Client: The target is a SUF system NifU family Fe-S cluster assembly protein from Bacteria candidate phyla.

Target sequence: MNSIYQEIILEHYKNPHNFGTIKDPTKKTSAANPLCGDEIEIAILFKKNKVEEIKFKGRGCAISQASASILTDFVLGKVKDDLKKLDKDFMIKLLGIELGPNRIKCALLSLEALHKLIV

Starting binder: GLYAKAVSKFMESKVYLQLHNYAKTEKAAKEALRIYGPKDEIVREMAEHLIRLFNERNFAEMDRKLQEYIEELSQ

Predicted complex (target, then binder):
């Protein structure tokens, strides 16, 4: 695993981007991993079919928190319909790390929450 | 403060543990002990416990305790 990606993960865990809440969001949803207790909540504000504002809150493993921070940075300003195209392979590539089966679930939790928002 | 700095080292250890970078996992826990252990008995005991769990290769429990200690010191 490339050490630069590990440093990026650490930085996003320690200093998460887009952490918080939105006062009047367009939509808000959550996803949880009941096996390990990880929780992610994502709130999003759409304007003109684009992501105007996105925030997340969560608790649990460092991978799920860092993944949410990285994902929310990526989707900010994107067109709503383009978010439907994001999949598992995209998320793994975005993180740039190899994960075992248990940590893959942690990494995908924020994507799961995001997909619920755009149905 | 001292607890915020110790938390930063515990967060570092937790990330590397979850990424299976055991060298950096151990280094961060030992740095927390070396730098902040002499200054605070609670941090010293927490770091010592984490290092014992690491030496026992009890990584599942170490991960759980890292989360617990980070939350406890952040209150």
């Amino acid at each position: 695993m490339n050490s630069i990606y590990q440093e990026i993960i650490l930085e996003h865990y320690k200093n998460p981007h887009n952490f918080g809440t939105i006062k009047d969001p367009t939509k808000k949803t959550s996803a949880a991993n009941p096996l390990c207790g990880d929780e992610i909540e994502i709130a999003i504000l759409f304007k003109k079919n684009k992501v105007e504002e996105i925030k997340f809150k969560g608790r649990g493993c460092a991978i799920s928190q860092a993944s949410a921070s990285i994902l929310t940075d990526f989707v900010l300003g994107k067109v709503k319909d383009d978010l439907k195209k994001l999949d598992k392979d995209f998320m793994i590539k975005l993180l740039g790390i190899e994960l075992g089966p248990n940590r893959i679930k942690c990494a995908l939790l924020s994507l799961e929450a995001l997909h619920k928002l755009i149905v | 403060g001292l607890y915020a700095k110790a938390v930063s080292k515990f967060m570092e250890s937790k990330v590397y543990l979850q990424l299976h970078n055991y060298a950096k996992t151990e280094k961060a826990a030992k740095e927390a002990l070396r730098i902040y252990g002499p200054k605070d008995e609670i941090v010293r005991e927490m770091a010592e416990h984490l290092i014992r769990l690491f030496n026992e290769r009890n990584f599942a429990e170490m991960d759980r305790k890292l989360q617990e200690y980070i939350e406890e010191l952040s209150q």

Consultant: All structures and binding effects discussed here are computational predictions, not measurements.

Client: What does p.Val15Thr do in the binder's first helix?

Consultant: It is predicted to weaken binding. Neither the starting design nor this more polar candidate docks reliably, so contacts cannot explain the difference. The start remains the incumbent.

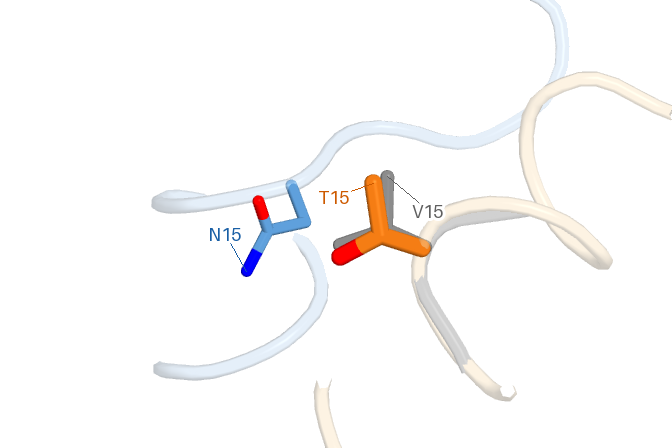
The binder's p.Val15Thr near target Asn15, with the old side chain gray, the new one orange and target residues blue. The close-ups each come from a single predicted structure, whose polar contacts are dashed; some don't hold up in repeat predictions, and the text doesn't count them.

Client: And p.Lys14Phe, next door?

Consultant: Predicted affinity increases greatly. With lysine the binder has no dependable placement, whereas Phe14 rests against the target's Tyr13, Cys61 and Ala62. That largely nonpolar patch probably suits an aromatic ring better than a flexible, charged chain. This becomes the incumbent.

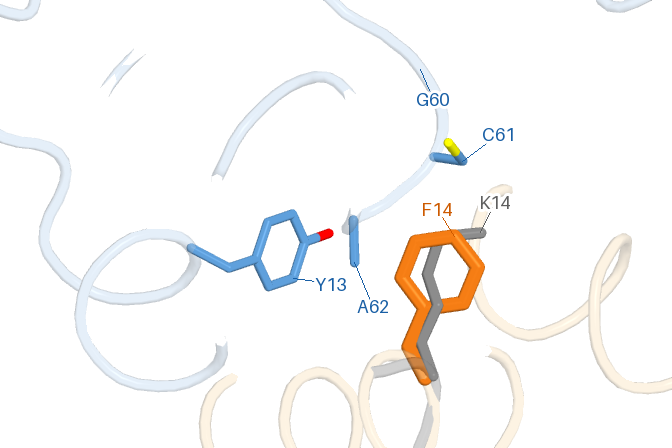
The p.Lys14Phe edit beside target Tyr13, Gly60, Cys61 and Ala62.

Client: What about p.Glu12Asp in the same helix?

Consultant: It is far superior by the score and is carried forward. Both acids touch target Leu10 and form a salt bridge with target Lys14. The shorter chain may hold its charge in place more easily, but the contacts alone don't explain the gain.

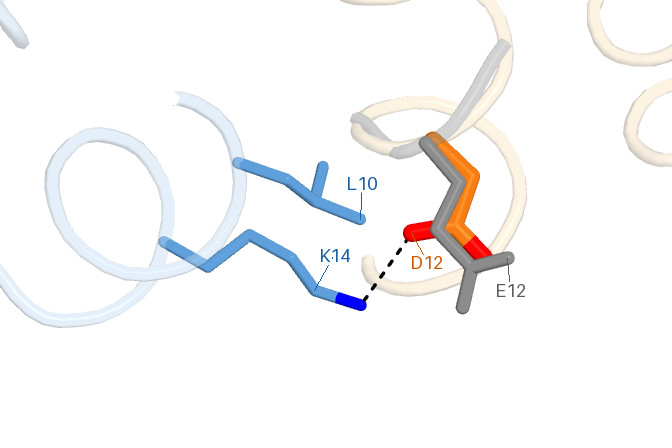
The p.Glu12Asp edit with target Leu10 and Lys14.

Client: How does p.Gln67Met fare in the fourth helix?

Consultant: It is predicted to be very damaging. Methionine lies against target Gly60 as glutamine does, but elsewhere the binder's Gln18 loses its hydrogen bond to the backbone of target Ile63. Replacing the polar amide may shift how the binder sits. Gln67 stays.

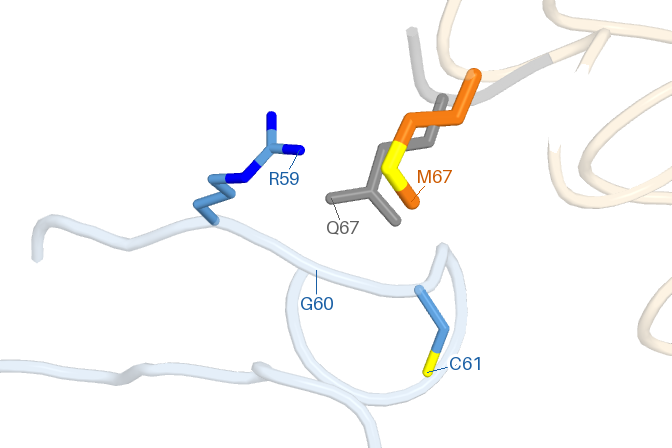
The p.Gln67Met edit near target Arg59, Gly60 and Cys61.

Client: Suppose we make p.Gln18Asn in the first helix?

Consultant: Predicted affinity decreases sharply. Gln18 nestles against the target's Cys61, Ala62 and Arg103, and hydrogen-bonds to the backbone of Ala62 and Ile63. With asparagine, no reliable pose emerges. One carbon shorter, it probably cannot reach that backbone, and the incumbent stands.

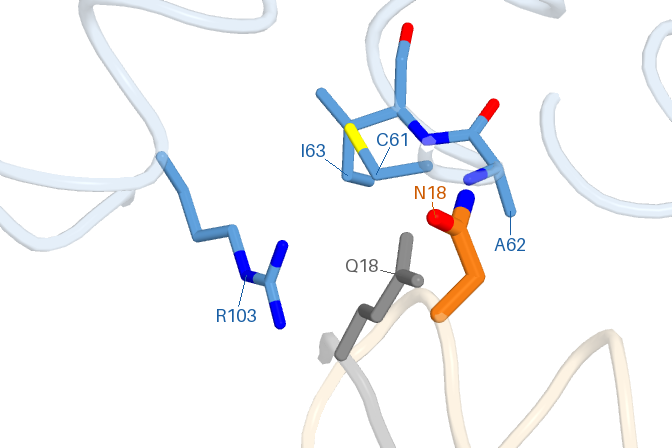
The p.Gln18Asn edit overlaid on the earlier pose, with target Cys61, Ala62, Ile63 and Arg103.

Client: And p.Met11Lys/p.Gln18Glu together?

Consultant: The pair is predicted to weaken binding severely and is dropped. In the incumbent, Met11 leans on target Tyr13 and Lys14 while Gln18 holds the target's backbone; this candidate has no convincing placement. A new lysine might repel target Lys14, but the two edits can't be separated here.

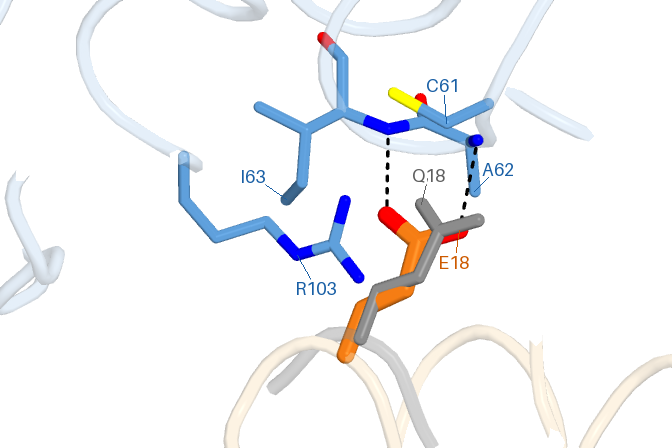
The p.Gln18Glu edit with target Cys61, Ala62, Ile63 and Arg103.

Client: What about p.Gln18Glu/p.Gln67Met?

Consultant: That is inferior by the score, so the incumbent stays. Met67 still touches target Gly60. Glu18 keeps glutamine's contacts and adds a hydrogen bond involving backbone with target Arg103. The loss is smaller than with p.Gln67Met alone, suggesting that glutamate partly compensates.

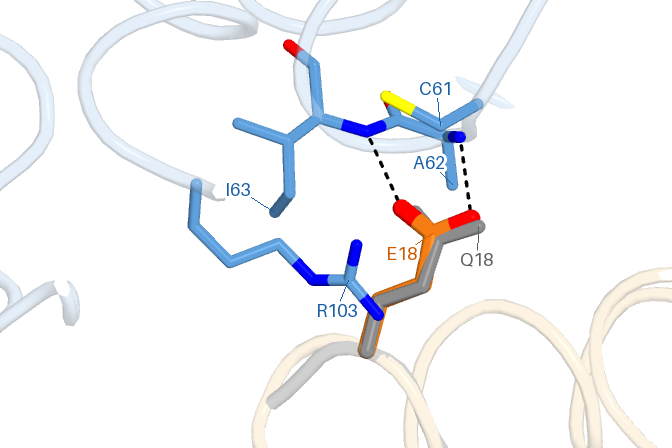
The p.Gln18Glu edit beside target Cys61, Ala62, Ile63 and Arg103.

Client: How does p.Phe14His compare?

Consultant: It is predicted to be highly damaging. His14 gains a hydrogen bond to target Tyr13 and still touches it and Cys61, but loses phenylalanine's contact with Ala62. Nonpolar coverage seems to matter more here than an extra polar bond. Phe14 is retained.

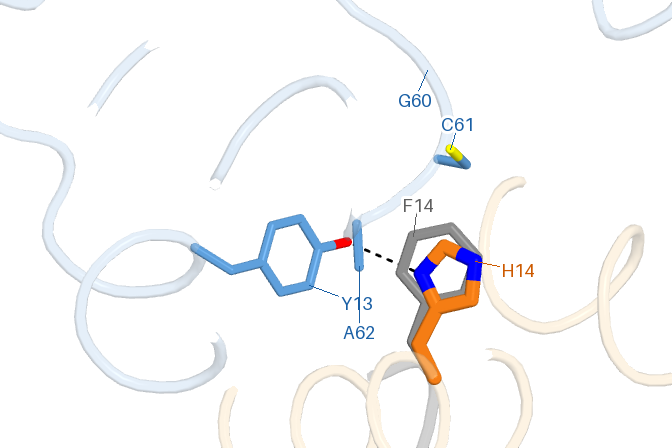
The p.Phe14His edit with target Tyr13, Gly60, Cys61 and Ala62.

Client: What happens with p.Gln18Glu/p.Tyr22Phe?

Consultant: This is predicted to be advantageous and becomes the incumbent. Glu18 preserves the hydrogen bonds to the target's backbone at Ala62 and Ile63, and adds packing against Ile63 and a salt bridge with Arg103. Position 22, in the binder's second helix, makes no lasting target contact with either ring. Glutamine's reach with a negative charge is a plausible explanation, though neither edit appears alone.

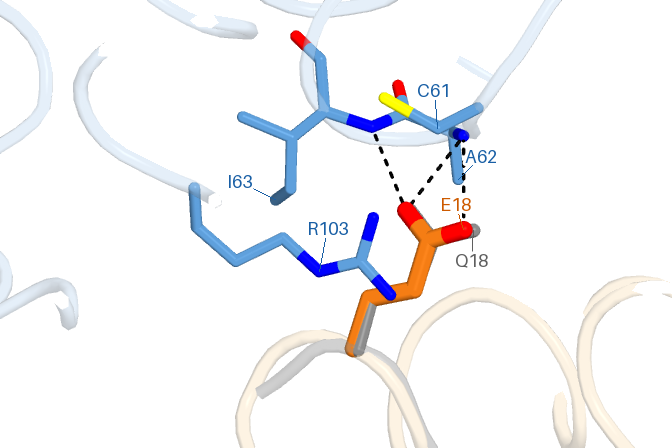
The p.Gln18Glu edit among target Cys61, Ala62, Ile63 and Arg103.

Client: And p.Phe14Leu?

Consultant: Predicted affinity decreases steeply, so phenylalanine stays. Leu14 keeps none of the ring's steady contacts with target Tyr13, Cys61 and Ala62. Hydrophobicity alone seems insufficient; the patch appears to need a broad, flat side chain.

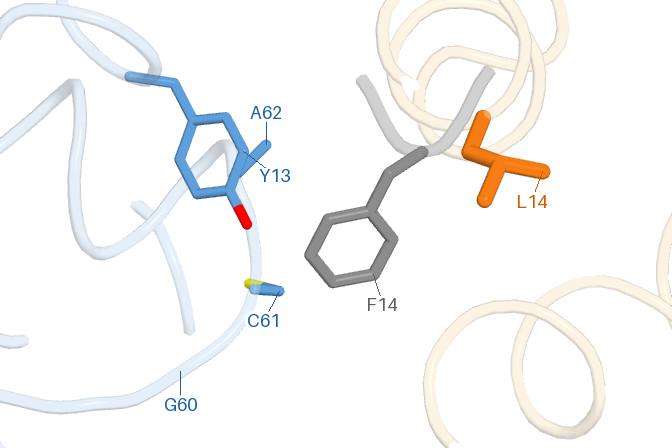
The p.Phe14Leu edit near target Tyr13, Gly60, Cys61 and Ala62.

Client: What does p.Glu71Arg do in the fourth helix?

Consultant: It is far inferior by the score and is discarded. Glu71 forms a salt bridge with target Arg59, while arginine finds no stable partner, probably because like charges repel. The binder also loses Glu18's bridge to target Arg103 and the backbone hydrogen bond between its Ser8 and target Lys14.

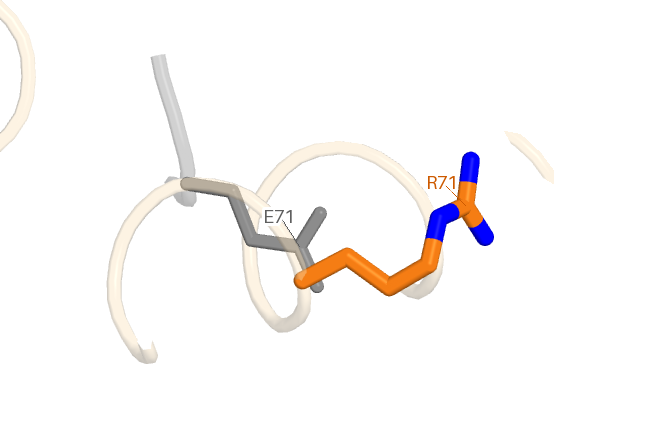
The p.Glu71Arg edit, with no target residue close enough to be drawn.

Client: How about p.Met11Ile in the first helix?

Consultant: It is predicted to weaken binding greatly. Isoleucine still touches target Tyr13 and Lys14, but the binder's Phe14 comes away from target Cys61 and Ala62, and its Glu18 from Cys61. A stiffer, beta-branched side chain may tilt the helix. Met11 stays.

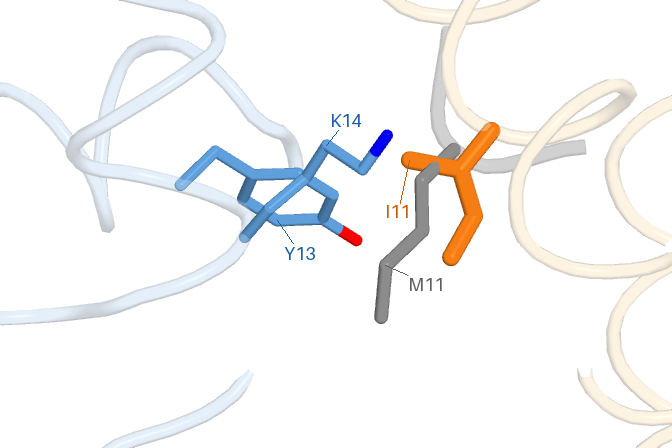
The p.Met11Ile edit with target Tyr13 and Lys14.

Client: And p.Leu19Gly/p.Glu71Asn?

Consultant: Predicted affinity decreases drastically, leaving the incumbent in place. Leu19, in the first helix, fits against the target's Gln6, Ile9, Ile63 and Ile97, and Glu71 pairs with target Arg59. The candidate has no trustworthy pose. Glycine removes the nonpolar side chain and asparagine removes the charge, so either or both could be responsible.

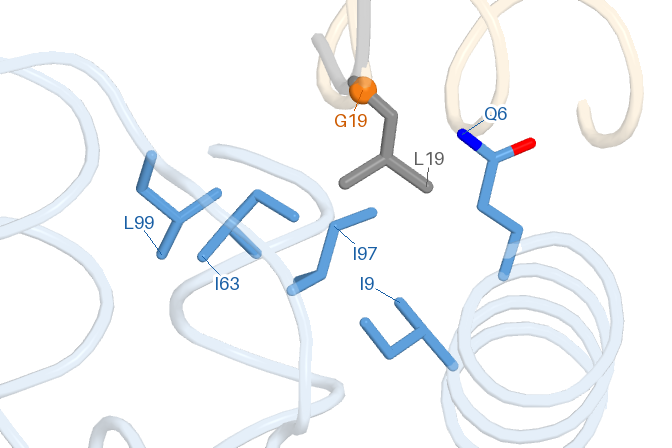
The p.Leu19Gly edit overlaid on the earlier pose, with target Gln6, Ile9, Ile63, Ile97 and Leu99.

Client: What about p.Ser8Lys, earlier in that helix?

Consultant: It is predicted to be strongly damaging. Ser8 hydrogen-bonds to target Lys14, including through backbone, whereas lysine merely rests against it. Losing those bonds and bringing two positive charges together probably both hurt. Serine is kept.

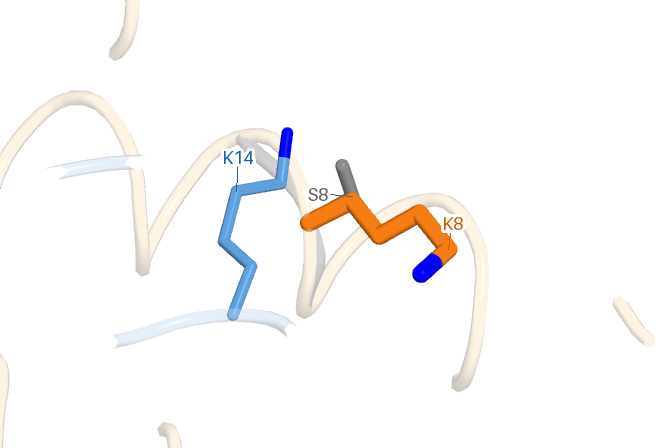
The p.Ser8Lys edit beside target Lys14.

Client: How does p.Asp12Ala/p.Glu18Tyr fare?

Consultant: By the score it is far inferior, and it goes no further. The incumbent's two acids pair with target Lys14 and Arg103; with both replaced, the binder has no reliable placement. Tyrosine may also be too bulky against the target's backbone, but neither edit is isolated.

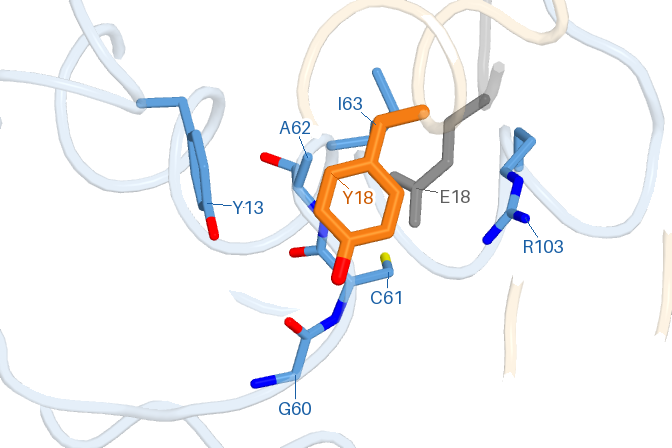
The p.Glu18Tyr edit overlaid on the earlier pose, with target Tyr13, Cys61, Ala62, Ile63 and Arg103.

Client: And p.Leu19Ile/p.Gln67Met?

Consultant: The pair is predicted to weaken binding heavily and is rejected. Leu19's fit against the target's isoleucines and Gln67's contact with target Gly60 give way to an uncertain pose. Isoleucine's branching may fit poorly, but p.Gln67Met is already costly alone in an earlier incumbent, so Ile19's share is unknown.

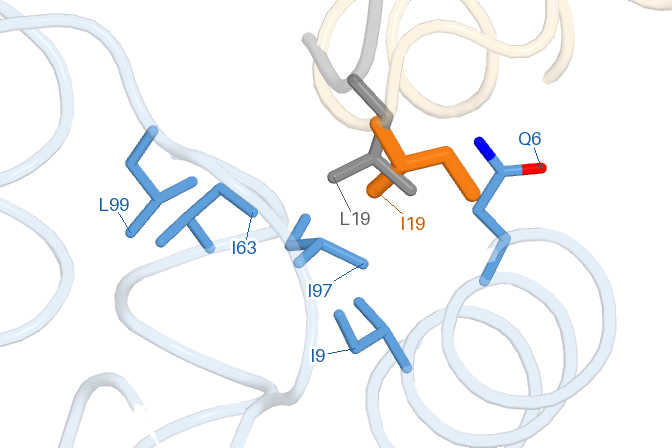
The p.Leu19Ile edit with target Gln6, Ile9, Ile63, Ile97 and Leu99.

Client: Which design comes out best overall?

Consultant: The one carrying p.Glu12Asp/p.Lys14Phe/p.Gln18Glu/p.Tyr22Phe. It is far superior to the start by the score, and its interface is predicted with confidence.

Final binder: GLYAKAVSKFMDSFVYLELHNFAKTEKAAKEALRIYGPKDEIVREMAEHLIRLFNERNFAEMDRKLQEYIEELSQ

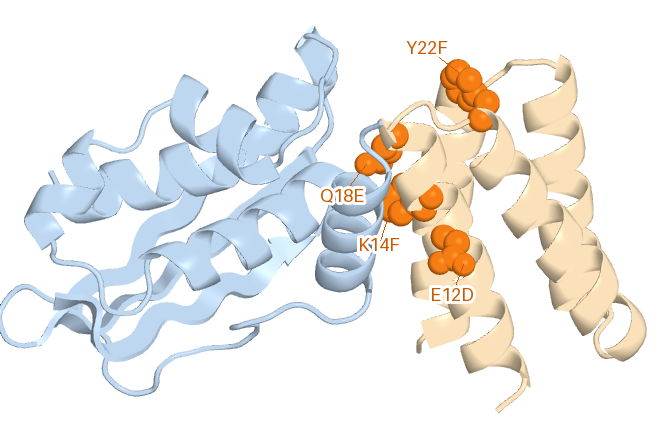
The whole final complex, with the target pale blue, the binder pale orange and side chains that differ from the start as orange spheres.

Client: So what does this target want from a binder?

Consultant: The predictions favor a first helix with a nonpolar center flanked by polar partners. The binder's Phe14 covers target Tyr13, Cys61 and Ala62, supported by flexible Met11 and by Val15, while Leu19 meets the target's isoleucines. Position 18 suits a side chain long enough to hydrogen-bond to the backbone of target Ala62 and Ile63, probably best as glutamate beside Arg103.

Target Lys14 is best met by small Ser8 and short, acidic Asp12. From the fourth helix, Glu71 pairs with target Arg59 and polar Gln67 rests on Gly60. Other binder contacts, whose importance is untested, are Asp63 with target Arg103, Tyr16 and Lys24 with target Glu7, and Asn21 with target Gln6.

The predictions argue against positive charges facing the target's Lys14 or Arg59, and against smaller or more polar replacements for the binder's Phe14. They also disfavor shortening position 18, isoleucine at 11 and methionine at 67.